The target is a bacterial two-component system response regulatory protein: MKILFIEDHPLKQAQINKFVVENFSDCQIESKNSYISGLKELIKNHSNYDVLLLDISMPNYDISSEDSGGDWMPLAGKNILKEMYLRDIPTKAIVVTMHGSFDDGTKITELDSELKKEFSDNYIGYVFYSQLNEDWKDKICQLLKTFEK

The starting binder is an antibody Fv: VH: DVQLQESGPSLVKPSQTLSLTCSVTGDSVTNDDWSWIRKFPGNRLEYMGFVYISGGAYYNPSLKSRISITRDTSKNQYYLDLNSVTTEDTATYYCANYYGEYWGQGTLVTVSA VL: DIVLTQSPATLSVTPGNSVSLSCRASQSILDVLHWYQQKSHESPRLLIKYASKRLSGIPSRFSGSGSGTDFTLSINSVETEDFGMYFCQQSLLYPFTFGGGTKLEIK

Modelled complex:
Amino acid sequence: MKILFIEDHPLKQAQINKFVVENFSDCQIESKNSYISGLKELIKNHSNYDVLLLDISMPNYDISSEDSGGDWMPLAGKNILKEMYLRDIPTKAIVVTMHGSFDDGTKITELDSELKKEFSDNYIGYVFYSQLNEDWKDKICQLLKTFEK
Amino acid sequence: DVQLQESGPSLVKPSQTLSLTCSVTGDSVTNDDWSWIRKFPGNRLEYMGFVYISGGAYYNPSLKSRISITRDTSKNQYYLDLNSVTTEDTATYYCANYYGEYWGQGTLVTVSA
Amino acid sequence: DIVLTQSPATLSVTPGNSVSLSCRASQSILDVLHWYQQKSHESPRLLIKYASKRLSGIPSRFSGSGSGTDFTLSINSVETEDFGMYFCQQSLLYPFTFGGGTKLEIK
Repeated sequence: MKILFIEDHPLKQAQINKFVVENFSDCQIESKNSYISGLKELIKNHSNYDVLLLDISMPNYDISSEDSGGDWMPLAGKNILKEMYLRDIPTKAIVVTMHGSFDDGTKITELDSELKKEFSDNYIGYVFYSQLNEDWKDKICQLLKTFEK
Repeated sequence: DVQLQESGPSLVKPSQTLSLTCSVTGDSVTNDDWSWIRKFPGNRLEYMGFVYISGGAYYNPSLKSRISITRDTSKNQYYLDLNSVTTEDTATYYCANYYGEYWGQGTLVTVSA
Repeated sequence: DIVLTQSPATLSVTPGNSVSLSCRASQSILDVLHWYQQKSHESPRLLIKYASKRLSGIPSRFSGSGSGTDFTLSINSVETEDFGMYFCQQSLLYPFTFGGGTKLEIK
């Protein structure tokens, strides 16, 4: 199973990477840390991946010593799904979020319903990540199990 | 068939609020993201912003303090409000879906004393 | 903001000849560039999305190419109904921006 993980939060990314590789044999995770770097990888290499793990909020560009990452992309994960739909990219996607609501006032349950309607060929569901519990571990395993070879 | 139609005043005085309505037929306003785009004299196009399916909105930073885009799902309409207009806001205003597949016919709004 | 520079500003052509219209972005926009046609007193009409993907119902004489910063719209054997304005637009980063346009007119 090969996973593309688009996520800008270093600790969340590291914890999820560690858990997934420990619990799924022969799993490979490629990580991208911004909207643009994630979208470039999907456009070029989407056929190499079985599933996409996708955060909703992220900066436009990778943060480096020479670049602040630019502006934040509002609902960047949704915009990635829009680009996949318009380009007929068939990759399945799981949203992994730390937030129950977003800057535009949208709640995750409303966004989930919206994504299931608009992107039914790609979007599988979401995982609510928290450092305060381990509920996300069972949920991410449940959703990833269908991609196990 | 999805169709969009702009409505509102053709003349607005400086310092007033420009308010336009886009009526959507053939699809629900909850099934897409919906945009306002304007064309100035001299053929310059500006993407003003859009309302998400979720009901939130994005605004061009050049307009952010003056612009509001909202919708009414019961009327199947979405709206543009542009505050404190000047003669530089004279343009043809278009409603369109986010992807640019469906456009209204456009409405010329003149800002003049 | 990403600036799109279209050239030439005006292009005069005899029907039957072929033309190319240029759009140059101030930074890479990948292939996320779209071409619109706007005839007098009409709304913009989307011709090509993602640099090269022609929409259903658009004549095959229209084609697009390019990626990164340099993009081209080509019209092979221009017809009289093709005269009008042509705009490029990027939708990679907010705010979305348009080029200044190229007017295609009869020679």

The site is largely helical. It offers a charged stretch (K78, K82, E83, R87) around hydrophobic L86, an acidic pair (E114, E118), and a patch that includes I36 and the loop residue Y61. Antibody residues carry a VH or VL label, unlabelled residues belong to the target, and numbering is sequential along each chain. All structures here are predicted, and every binding outcome is computed from them rather than measured.

The first trial makes the replacements VH I53R and VH Y99Q. In the starting design, the isoleucine rests against E114 and E118, while the tyrosine touches K82 and L86 and hydrogen-bonds to E118. Computed binding goes up sharply, and this variant becomes the current lead. The pose shifts, placing the arginine against Y85 and E118 and the glutamine on L86. A positive side chain probably suits the acidic pair, despite nearby K82, but either replacement could contribute.

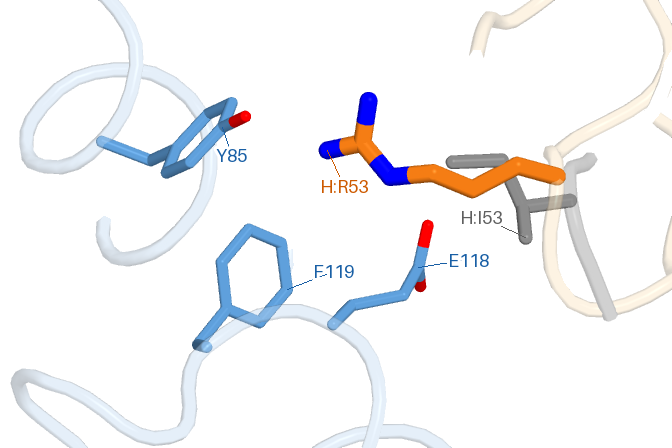
VH I53R beside Y85, E118 and F119, with the old side chain gray, the new one orange and target residues blue. In every panel, a dashed line is a polar contact in that particular model; the text follows the consensus of the predictions, so the two can differ.

Next come VH Y98F and VL S91Y. The tyrosine lies against K82, and the serine grazes E83. Computed binding falls steeply, and no reliable pose emerges. The lost hydroxyl or the added bulk could be responsible. Like every variant that fails to improve, this one is set aside.

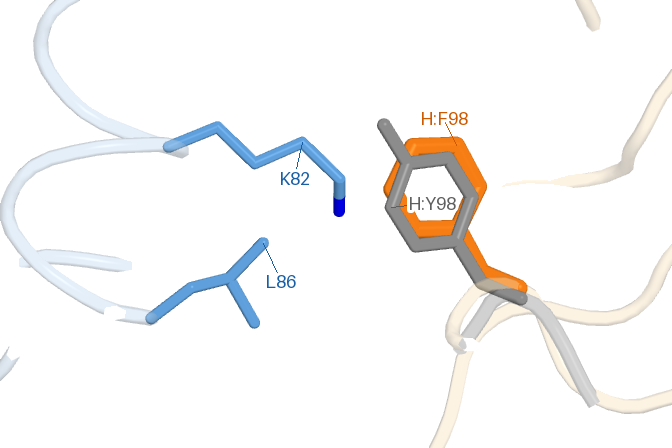
VH Y98F with K82 and L86.

VH D33Y and VL V32L replace an aspartate that forms a salt bridge with K82 but sits near E118, and a valine that scarcely reaches E83 and R87. Computed binding goes up, and both are kept. The tyrosine spreads across K82, Y85, L86 and E118, hydrogen-bonding to the last, while the leucine meets E83. Fuller packing plausibly makes up for the lost salt bridge.

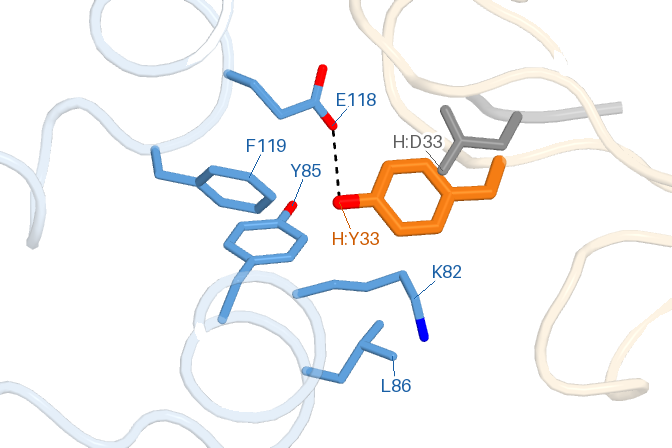
VH D33Y among K82, Y85, L86 and E118.

The following trial pairs VH Y98M with VL L32R. The tyrosine now hydrogen-bonds to K82 and touches L86, and the leucine contacts E83. The result is a large drop in computed binding, with no dependable pose to explain it.

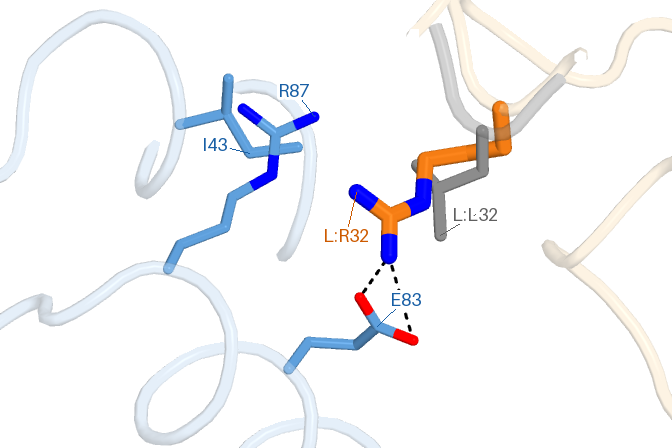
VL L32R near I43, E83 and R87.

VH F50L and VL Y50R remove two rings, the first lying on K82, the second touching R87 and hydrogen-bonding to E83. Computed binding goes far down, and the antibody's placement becomes uncertain. Lost aromatic packing or repulsion from R87 may be the cause.

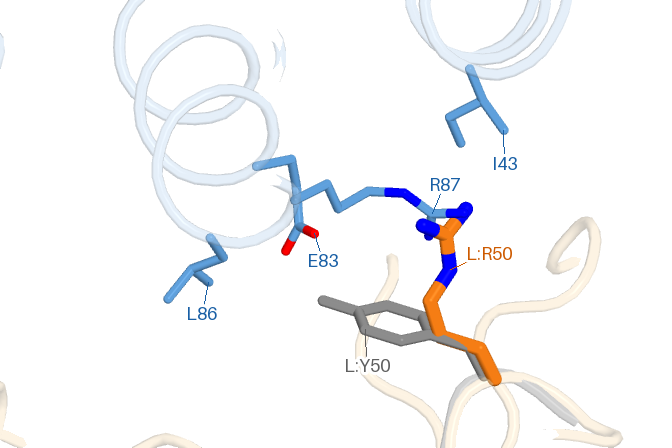
VL Y50R with E83, L86 and R87.

VH Y33D and VL L32N exchange the tyrosine spanning K82, Y85, L86 and E118, and the leucine on E83, for smaller polar residues. Computed binding holds about level, so the current lead stays. The aspartate regains its salt bridge to K82, and the asparagine hydrogen-bonds to E83 and R87. Polar contacts apparently can substitute for packing here.

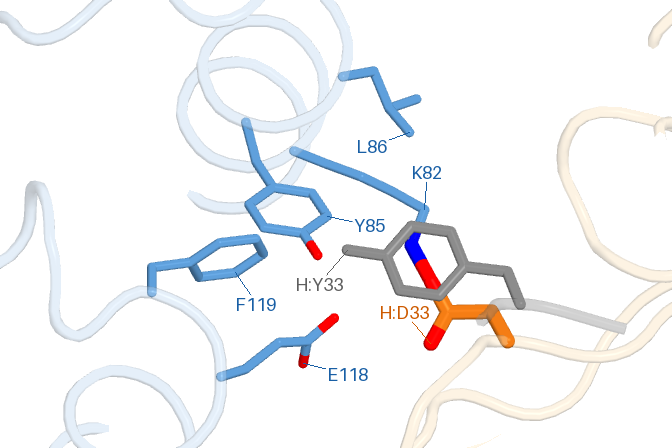
VH Y33D beside K82, Y85, L86 and E118.

Another trial combines VH S54N, VL Q27G and VL L93T. The serine hydrogen-bonds to E118, the glutamine does so to Y61, and the leucine nestles against Y35, N60 and Y61. Computed binding drops heavily, leaving no trustworthy pose. Disturbing both ends of the interface together may be too costly.

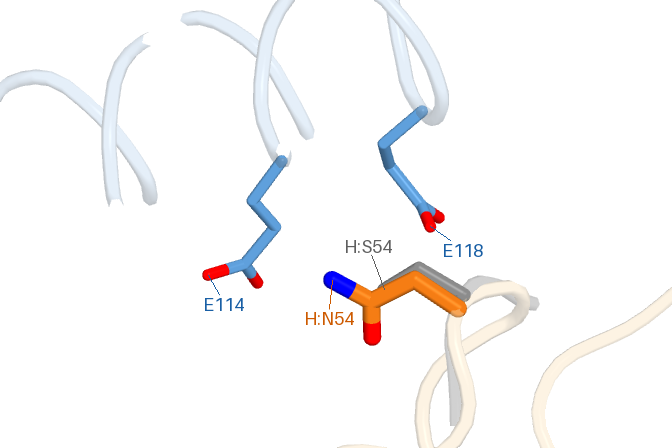
VH S54N with E114 and E118.

VH Y33D is then tried with VH Y52E and VL L92V. VH Y33 covers K82, Y85, L86 and E118, VH Y52 touches K78, K82 and E118, and VL L92 contacts Y35 and I36. Computed binding rises, and all three enter the current lead. Both new acids form salt bridges with K82, the glutamate also pairs with K78, and the valine retains a backbone hydrogen bond to Y35. Attraction to the lysines seems to outweigh repulsion from E114 and E118, though no replacement is tested alone.

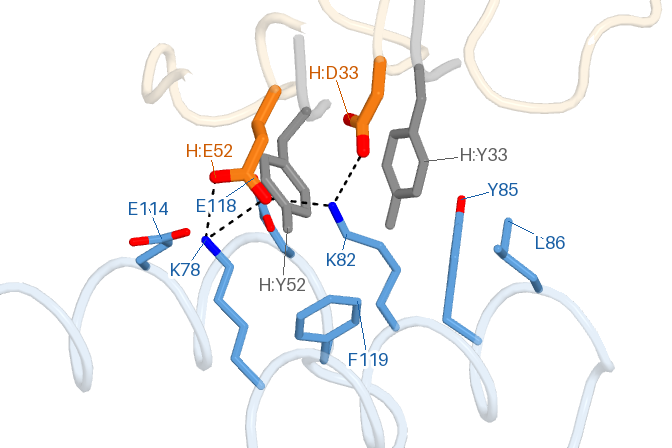
VH Y52E and VH Y33D with K78, K82, E114 and E118.

VH R53I and VH Q99Y restore two starting residues, removing the arginine on Y85 and E118 and the glutamine on L86. Computed binding goes down sharply. The isoleucine still touches E118 and the tyrosine L86, but the Y85 contact disappears, as do the hydrogen bonds to E118 from VH positions 53 and 54. This supports the arginine and glutamine as a pair without separating their effects.

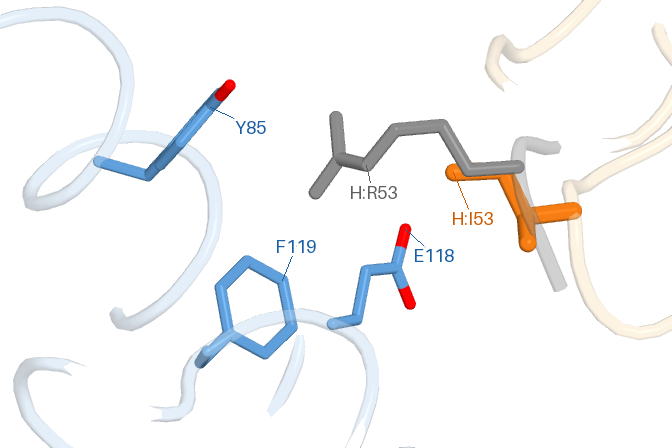
VH R53I near Y85, E118 and F119.

VH D33E and VH E52I alter the two acids that together engage K78 and K82. A steep fall in computed binding follows, without a credible pose. Isoleucine cannot form salt bridges, and the longer acid may fit poorly.

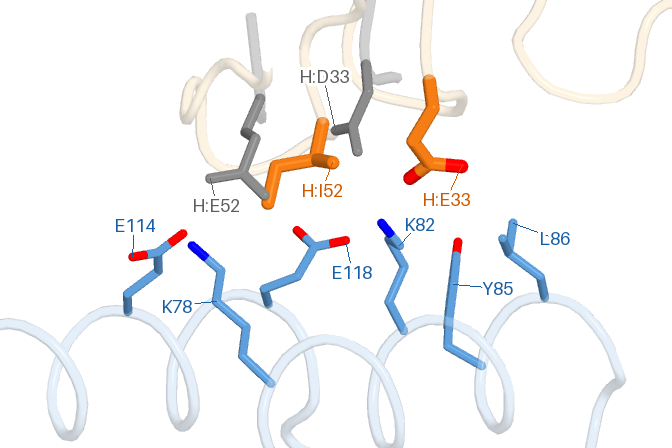
VH E52I and VH D33E with K78, K82, E114 and E118.

VH F50M and VH Q99E replace a phenylalanine that now only brushes K82 and the glutamine on L86. Computed binding ends up much lower. Both new residues make similar contacts to the old ones. VH R53 loses its hydrogen bond to the E118 backbone, but the contacts do not clearly explain so large a loss.

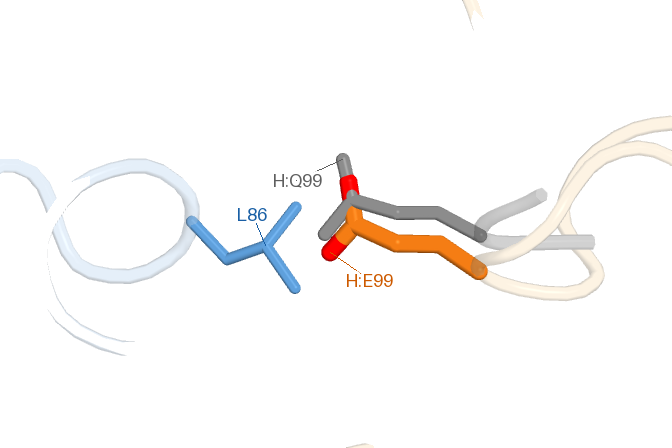
VH Q99E beside L86.

VL D31N and VL L32I change an aspartate salt-bridged to R87 and a leucine touching L39 and E83. Computed binding goes down. The asparagine offers R87 only a hydrogen bond, and the isoleucine keeps E83 but loses L39, suggesting that charge, shape or both matter here.

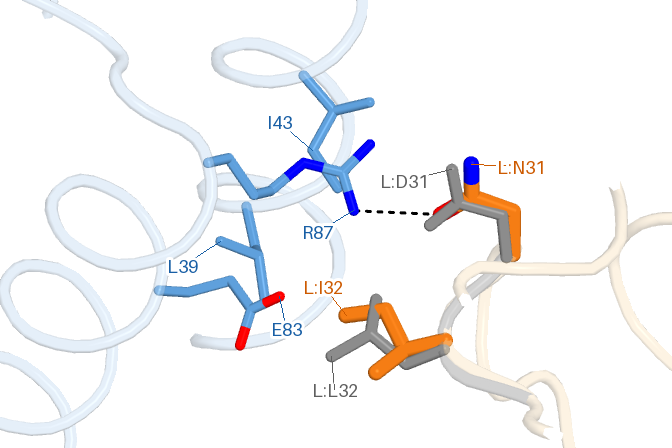
VL L32I and VL D31N with L39, E83 and R87.

The next trial brings together VH D33K, VL L30Y and VL L32Y. The aspartate pairs with K82, VL L30 lies on I36, L39 and K40, and VL L32 meets L39 and E83. Computed binding plunges, and the pose is unresolved. A lysine facing K82 would likely be repelled, and the two rings may crowd the helices.

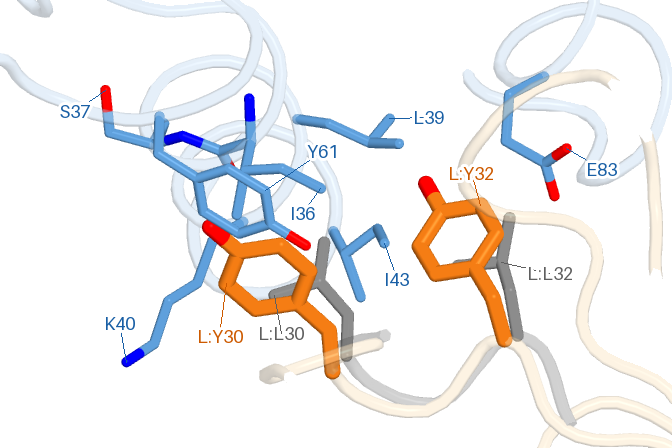
VL L32Y and VL L30Y near I36, L39, K40 and E83.

VH R53Y and VL L32D replace the arginine on Y85 and E118 and the leucine on L39 and E83. Computed binding declines. The tyrosine engages K117 instead, and VH S54 loses E118. The aspartate gains a salt bridge to R87, but its closeness to E83 may offset that benefit.

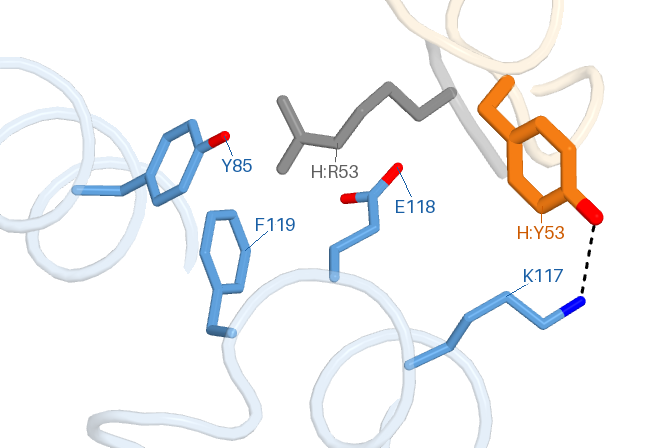
VH R53Y with Y85, K117 and E118.

With VH R53N and VL D31V, the same arginine changes along with the aspartate paired to R87. The loss in computed binding is large, and no convincing pose remains. Each replacement removes a charge complementary to the target, which may explain it.

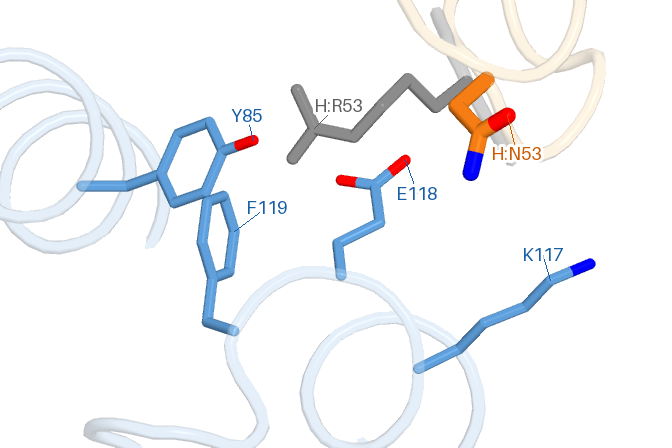
VH R53N beside Y85, K117 and E118.

VH R53Q is combined with VL S28G and VL Y50T. The arginine contacts Y85 and E118, the serine's backbone hydrogen-bonds to Y61, and the tyrosine covers E83 and R87. Computed binding goes down a long way. Glycine preserves the backbone bond, but the glutamine hardly reaches E118 and the threonine only skims R87, so shorter reach is a likely cause.

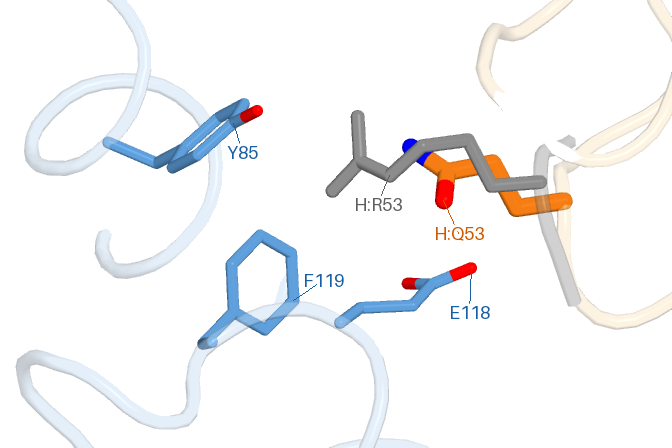
VH R53Q with Y85, E118 and F119.

VH Y98I and VL L93T shrink a tyrosine resting on K82 and L86 and a leucine against Y35, N60 and Y61. Computed binding falls. The isoleucine only grazes K82, and the threonine keeps just Y35, which points to lost packing.

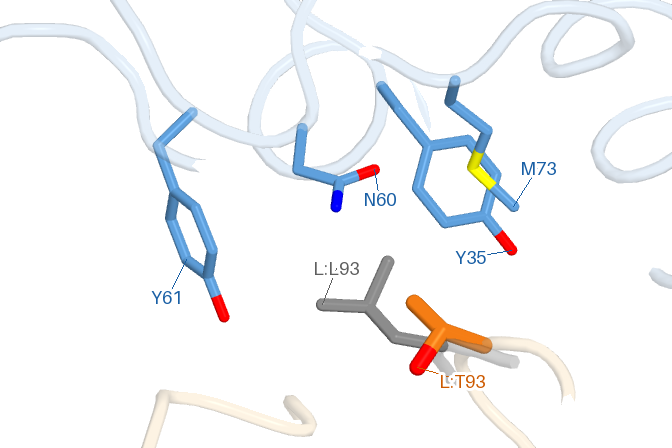
VL L93T among Y35, N60, Y61 and M73.

The best design overall comes from the eighth trial and carries VH Y52E, VH I53R, VH Y99Q, VL V32L and VL L92V, with VH D33 back as it began. Its computed binding is far above that of the start.

Its sequence is: VH: DVQLQESGPSLVKPSQTLSLTCSVTGDSVTNDDWSWIRKFPGNRLEYMGFVERSGGAYYNPSLKSRISITRDTSKNQYYLDLNSVTTEDTATYYCANYQGEYWGQGTLVTVSA VL: DIVLTQSPATLSVTPGNSVSLSCRASQSILDLLHWYQQKSHESPRLLIKYASKRLSGIPSRFSGSGSGTDFTLSINSVETEDFGMYFCQQSVLYPFTFGGGTKLEIK

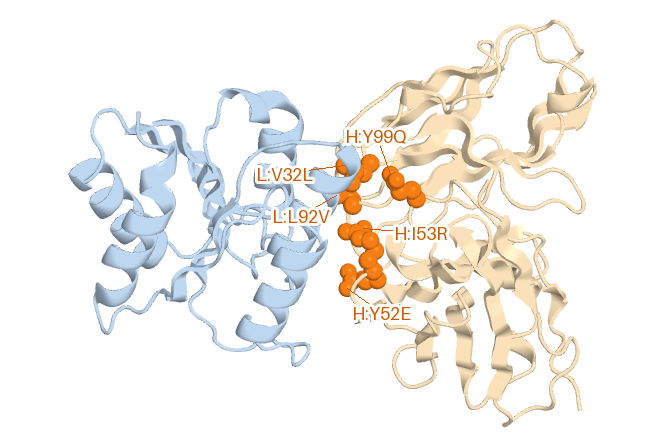
The final complex, with the target pale blue, the binder pale orange and side chains that differ from the start as orange spheres.

Because replacements come in groups, preferences at single positions are inferences. The predictions favor acids at VH 33 and VH 52 facing the K78 and K82 pair, although tyrosines at both also serve reasonably well. Beside them, they favor a long arginine at VH 53 against Y85 and E118, and a small hydrogen-bonding serine at VH 54. Over L86, tyrosine at VH 98 and neutral glutamine at VH 99 fare best.

Around E83 and R87, the predictions favor aspartate at VL 31, tyrosine at VL 50 and leucine at VL 32, where asparagine may be tolerated. Leucines at VL 30 and VL 93 cover the patch around Y35, I36 and Y61. The changes to avoid, by these predictions, are a positive charge at VH 33 or VL 50, an acid at VH 99, a charged or aromatic residue at VL 32, and shorter side chains at VH 53, VH 98, VL 50 or VL 93.